Student: The target is a TusA-related sulfurtransferase from Anaerobranca, and the binder is a nanobody, numbered sequentially along its chain.

Target: MKEHFFNCGTETSLDLKRLRKQLKEMEVNDRIVIRLEGADAQQSEGIVEELERQGFDFQPHGGHEREYYYTAIKTR

Starting binder: QVQLQESGGGLVQPGGSLRLSCAASGFTSRIASYGWFRQAPGKEREFVAASDKSGGSTNYADSVKGRFTISTDNAKNTVYLQMNSLNSGDTAVYYCAAGLFGPDGFLPRKLVAYWGQGTQVTVSS

Where does the nanobody sit?

Tutor: Across an acidic target helix bearing E45, E49 and E52, and the neighboring strands and loops. Binder R30 in CDR1 pairs with those glutamates, while L100, F101 and L111 in CDR3 supply nonpolar contacts. All structures and binding changes here are computed predictions, not measurements.

Student: How does the variant with F101L, G102P, D104G and K110R stack up against the starting binder?

Tutor: Ahead of it in predicted binding, so it becomes the working design. The smaller L101 keeps target S44, Y68 and Y70 but gives up L36, P60 and Y69. Binder P102 now rests against target P60, H61 and G62, and R110 adds a hydrogen bond to the target's A39 backbone. Proline may also stiffen the loop, but no single mutation can take the credit.

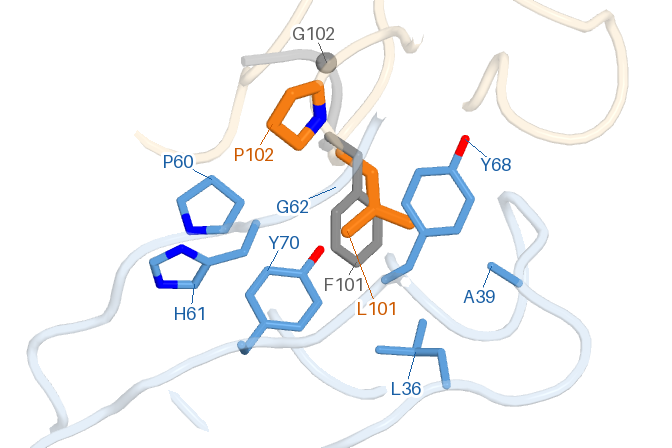
F101L and G102P near target P60, H61, Y68 and Y70, with old side chains gray, new ones orange and target residues blue. The close-ups each come from a single predicted structure, whose polar contacts are dashed; the text goes by what most predictions agree on, which may be fewer bonds.

Student: Is A113V worth synthesizing if my goal is tighter binding?

Tutor: Likely so; predicted binding improves, and it carries forward. In CDR3, alanine only grazes target A41, whereas valine nestles against A41 and E45, probably filling spare room beside the helix. Binder L100 also gains target V48, although R30 and Y114 lose contacts with target E45.

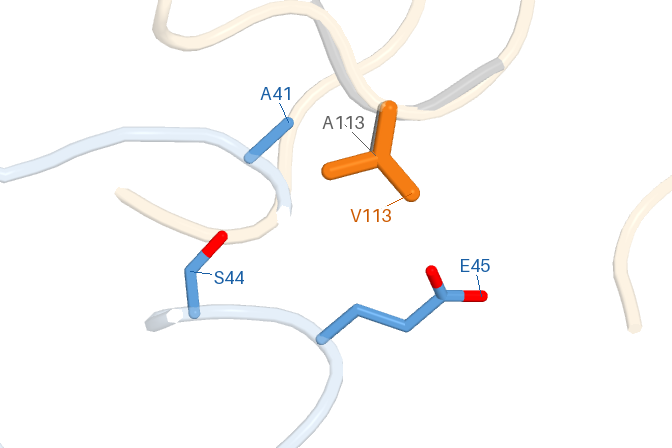
A113V beside target A41, S44 and E45.

Student: Is binding worse or better with F27R and F106E?

Tutor: Better in the prediction, and both join the working design. In CDR1, F27 has no lasting contact, but arginine forms salt bridges with target E49 and E52. Binder position 106 has no steady partner before or after. Positive charge facing the acidic helix is the likely benefit, though the mutations are not separated.

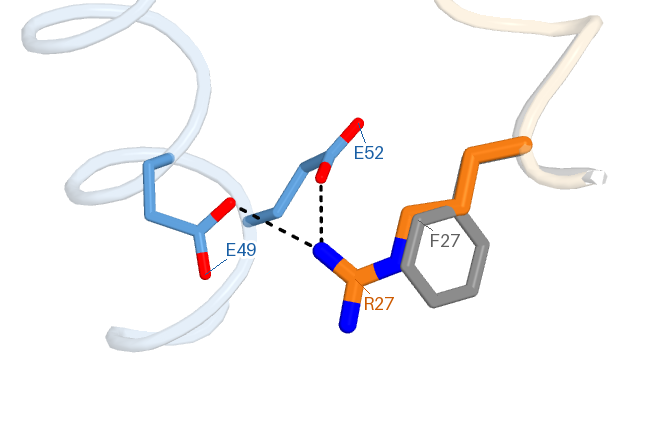
F27R with target E49 and E52.

Student: Are P102F and G104P tolerated without loss of affinity?

Tutor: No, predicted affinity falls. Binder P102 lies against target P60 and H61, while phenylalanine merely brushes G62 and Y68. Binder position 104 stays peripheral. Losing the proline's fit may be the cost, or a new proline may constrain the loop unfavorably.

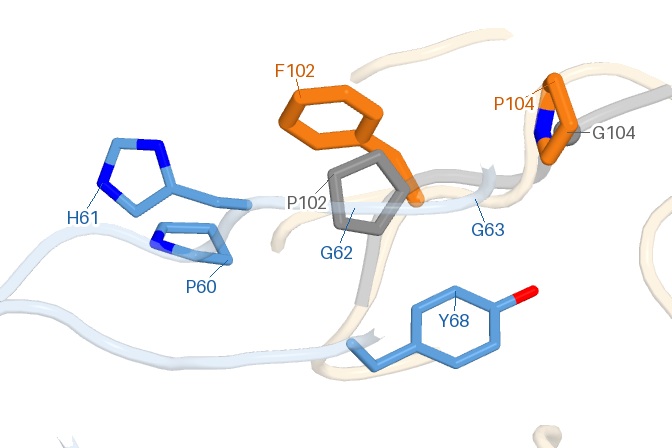
P102F and G104P near target P60, H61, G63 and Y68.

Student: Would you keep the variant with R110W and V112F or drop it?

Tutor: Drop it; modelled binding suffers. Tryptophan lies against target A39, D40 and Y68 but lacks R110's hydrogen bonds to the A39 and A41 backbones. Binder position 112 still only skims target A41, and binder L111 loses target A39 and D40. New bonds elsewhere, including a salt bridge from binder E106 to target R66, apparently cannot compensate.

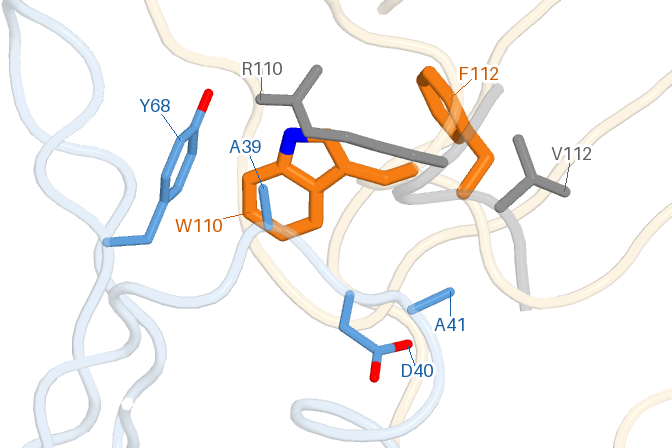
R110W and V112F around target A39, D40, A41 and Y68.

Student: Quick question: do R27F, K53W, P103L and V113N make it bind better?

Tutor: No, it is predicted to bind far worse. Removing R27 erases its salt bridges with target E49 and E52, and binder R30 loses E49 too. W53 in CDR2 finds no partner, L103 reaches target Y68, and N113 hydrogen-bonds to target A41 and S44. The lost charge pairing seems the likeliest cause.

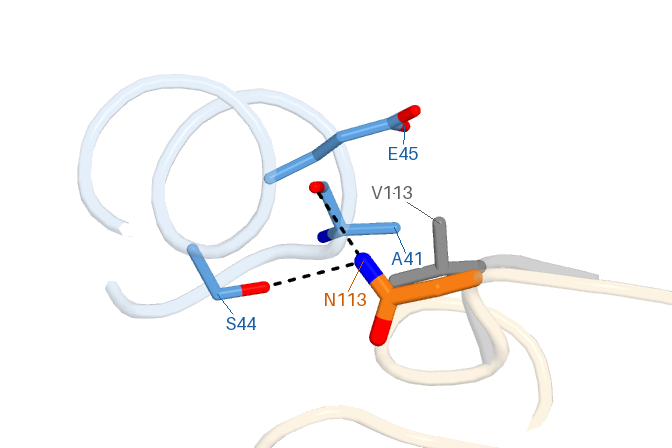
V113N beside target A41, S44 and E45.

Student: How do L100F and R110P compare with the working design?

Tutor: Far behind in the prediction, with no reliable placement of the binder. Phenylalanine may crowd the spot where L100 meets target S44, E45 and V48. Proline lacks both arginine's side chain and a backbone NH, so it could disrupt the bonds to target A39 and A41. Both ideas rest on the old contacts alone.

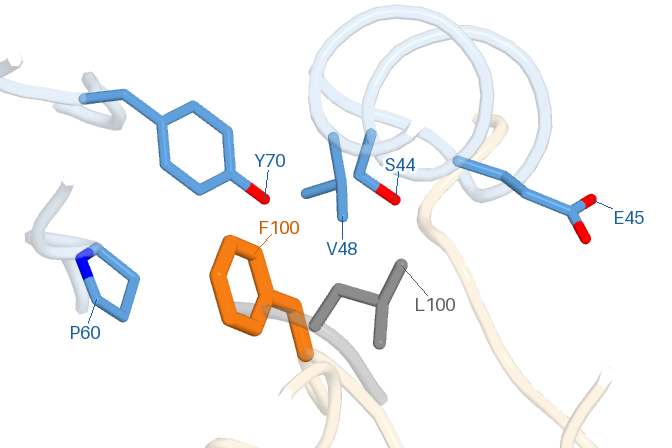
L100F laid onto the earlier design's pose, near target S44, E45, V48 and Y70.

Student: Is G104S worth making for tighter binding?

Tutor: Probably not; predicted binding looks unchanged, so glycine stays. Serine settles against target G63, which glycine only grazes, but that extra touch at the edge seems to add little.

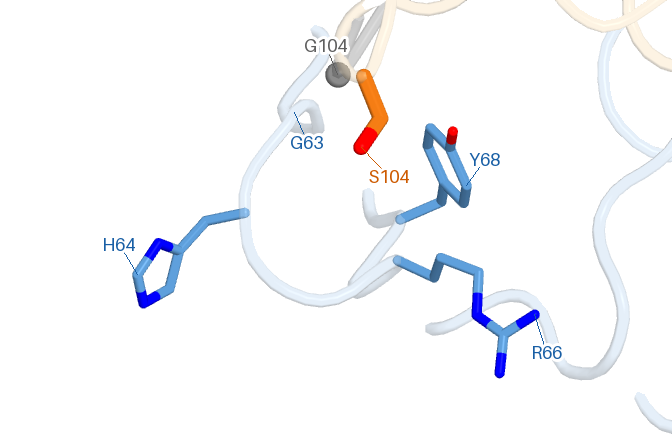
G104S near target G63, H64, R66 and Y68.

Student: Is binding worse or better with L111D?

Tutor: Worse, as modelled. Leucine covers target A39, D40 and Y68, while aspartate retains only A39, and binder R110 loses its hydrogen bond there. A short, negative side chain probably covers this patch poorly and may be repelled by target D40.

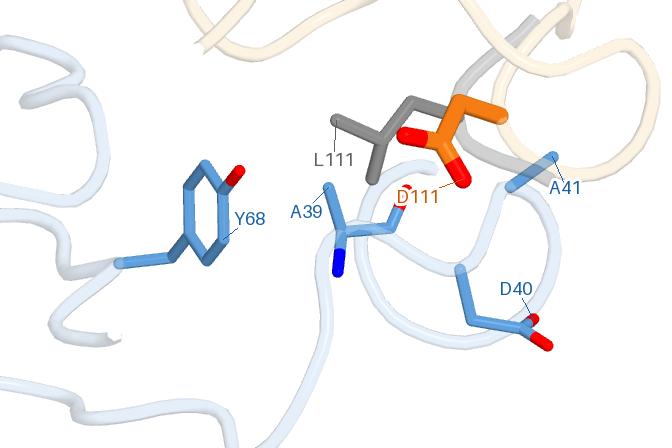
L111D with target A39, D40, A41 and Y68.

Student: Is V113N alone tolerated?

Tutor: Yes, with expected affinity about the same, so valine remains. Asparagine keeps touching target A41 and trades packing against E45 for hydrogen bonds to S44 and the A41 backbone, apparently an even exchange. This suggests that the earlier large loss involving V113N depends on its companion mutations.

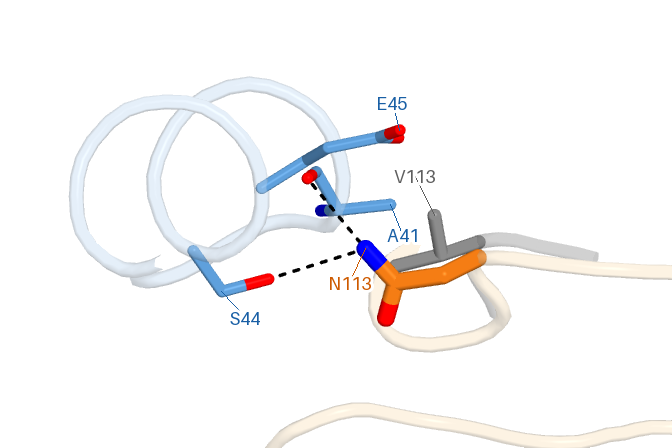
V113N next to target A41, S44 and E45.

Student: Would you keep or drop L100W with G104N?

Tutor: Drop it; predicted binding suffers badly. Tryptophan still meets target S44, E45 and V48, but the backbone hydrogen bond to Y70 disappears. Binder R27 loses target E49, and binder V113 loses target E45, although N104 gains a bond to the target's G63 backbone. The bulky ring may push the binder out of alignment.

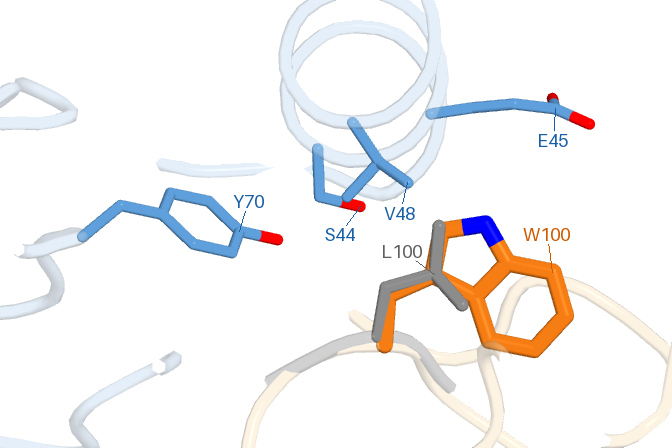
L100W among target S44, E45, V48 and Y70.

Student: Do P102V and R110H improve binding?

Tutor: No, computed binding is worse. Valine touches target Y68 instead of P60 and H61, which pass to binder P103. Histidine makes only glancing contact with target A39, D40 and A41, without R110's hydrogen bonds. Either the rearranged loop or the missing bonds could be responsible.

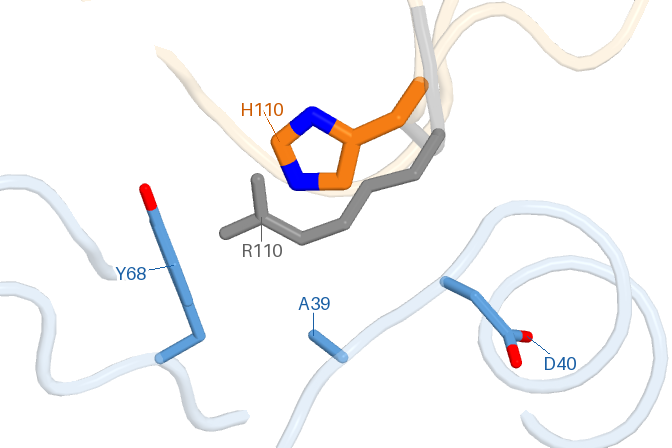
R110H near target A39, D40 and Y68.

Student: How does V113Y stack up against the working design?

Tutor: Behind it in predicted binding. Tyrosine keeps valine's contacts with target A41 and E45 and adds Q42, so the contacts do not explain the loss. The ring may simply be too large where valine and asparagine fit.

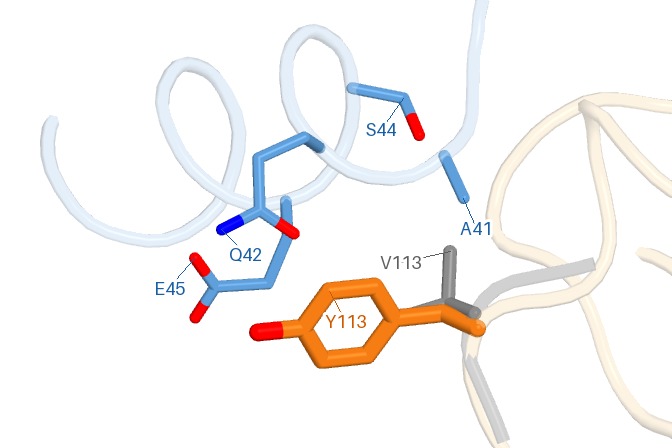
V113Y beside target A41, Q42, S44 and E45.

Student: Is the variant with R30P, L100R, G104E and Y114A worth synthesizing?

Tutor: No, it is expected to bind far worse. P30 touches target V48, E52 and F58 but cannot replace arginine's salt bridges with E49 and E52. R100 keeps leucine's contacts and pairs with target E45, E104 bonds to target Y68, and A114 loses a faint contact. The missing CDR1 bridges may outweigh the gains, though four mutations blur the cause.

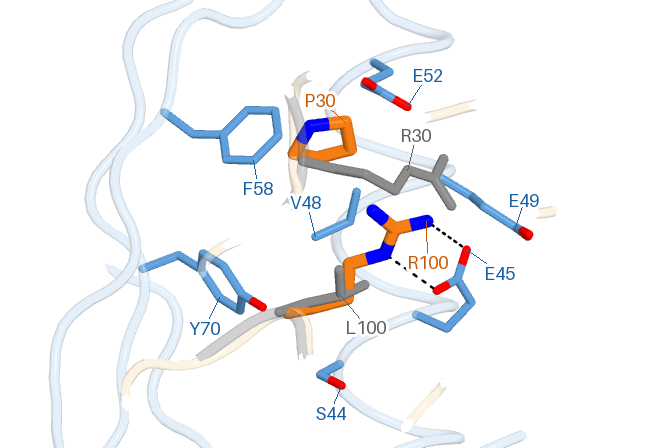
L100R and R30P with target E45, V48, E49, E52 and Y70.

Student: Is binding worse or better with L101Y, P103Q, G104I and Y114W?

Tutor: Far worse in the prediction, and the complex is too uncertain to read new contacts. Of the original residues, only L101 is firmly engaged, against target S44, Y68 and Y70. All four replacements add bulk and may distort CDR3, but that is conjecture.

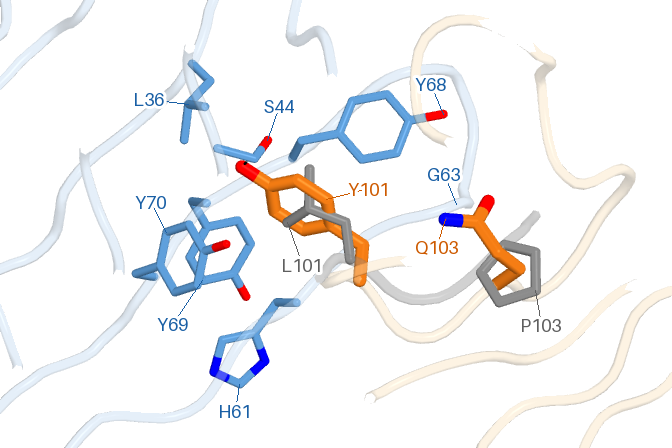
L101Y and P103Q near target S44, G63, Y68 and Y70.

Student: Are R30E and G104D tolerated without losing affinity?

Tutor: No, predicted affinity drops sharply, and no dependable binding arrangement emerges. R30 pairs with target E49 and E52, so glutamate there would probably be repelled. D104 adds more negative charge at a peripheral position, and its share is unknown.

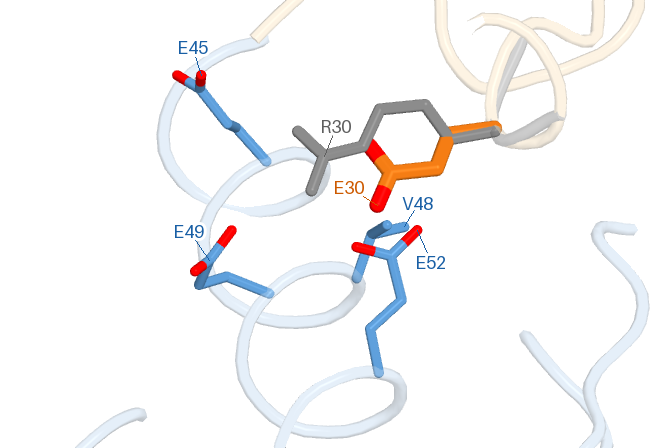
R30E laid onto the earlier design's pose, by target E45, V48, E49 and E52.

Student: Would you keep R110K or drop it?

Tutor: Either way; predicted binding hardly shifts, and arginine stays. Lysine preserves the backbone-to-backbone hydrogen bond with target A41 while losing the A39 bond and D40 contact. The A41 bond may therefore matter most, which fits its absence from the tryptophan and histidine variants.

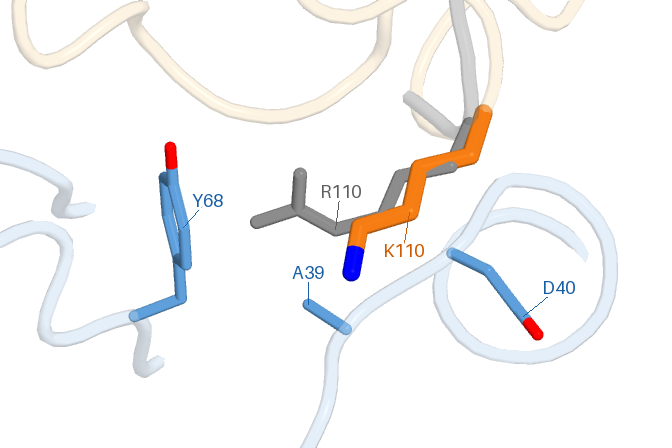
R110K near target A39, D40 and Y68.

Student: Which design is best overall?

Tutor: The one carrying F27R, F101L, G102P, D104G, F106E, K110R and A113V. It is predicted to bind far better than the start, with a confidently modelled interface.

Final binder: QVQLQESGGGLVQPGGSLRLSCAASGRTSRIASYGWFRQAPGKEREFVAASDKSGGSTNYADSVKGRFTISTDNAKNTVYLQMNSLNSGDTAVYYCAAGLLPPGGELPRRLVVYWGQGTQVTVSS

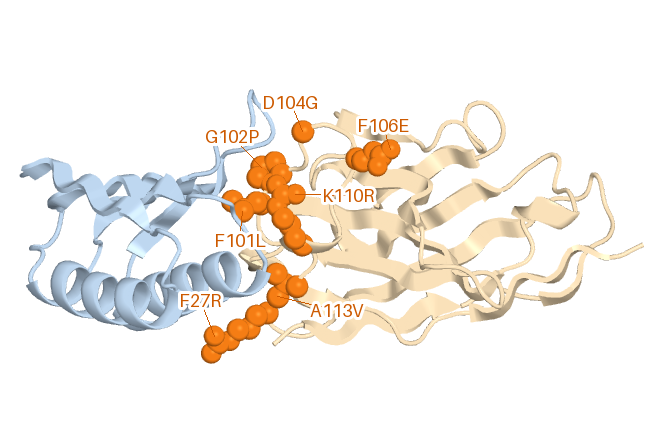
The final complex, with the target pale blue, the binder pale orange and side chains that differ from the start as orange spheres.

Student: What does this target want from a binder?

Tutor: The predictions favor arginines at binder positions 27 and 30, facing target E49 and E52. In CDR3 they favor moderately sized nonpolar residues: L100 against the helix with its backbone bonded to target Y70, L101 by target Y68 and Y70, P102 on target P60 and H61, and L111 over target A39, D40 and Y68. Of these, only L111 is tested alone.

Binder position 110 suits arginine or lysine, with its backbone bonded to target A41, and position 113 suits a compact valine or asparagine. The predictions argue against acidic residues at binder positions 30 and 111, removing the CDR1 arginines, and placing aromatic rings at 100, 102, 110 or 113.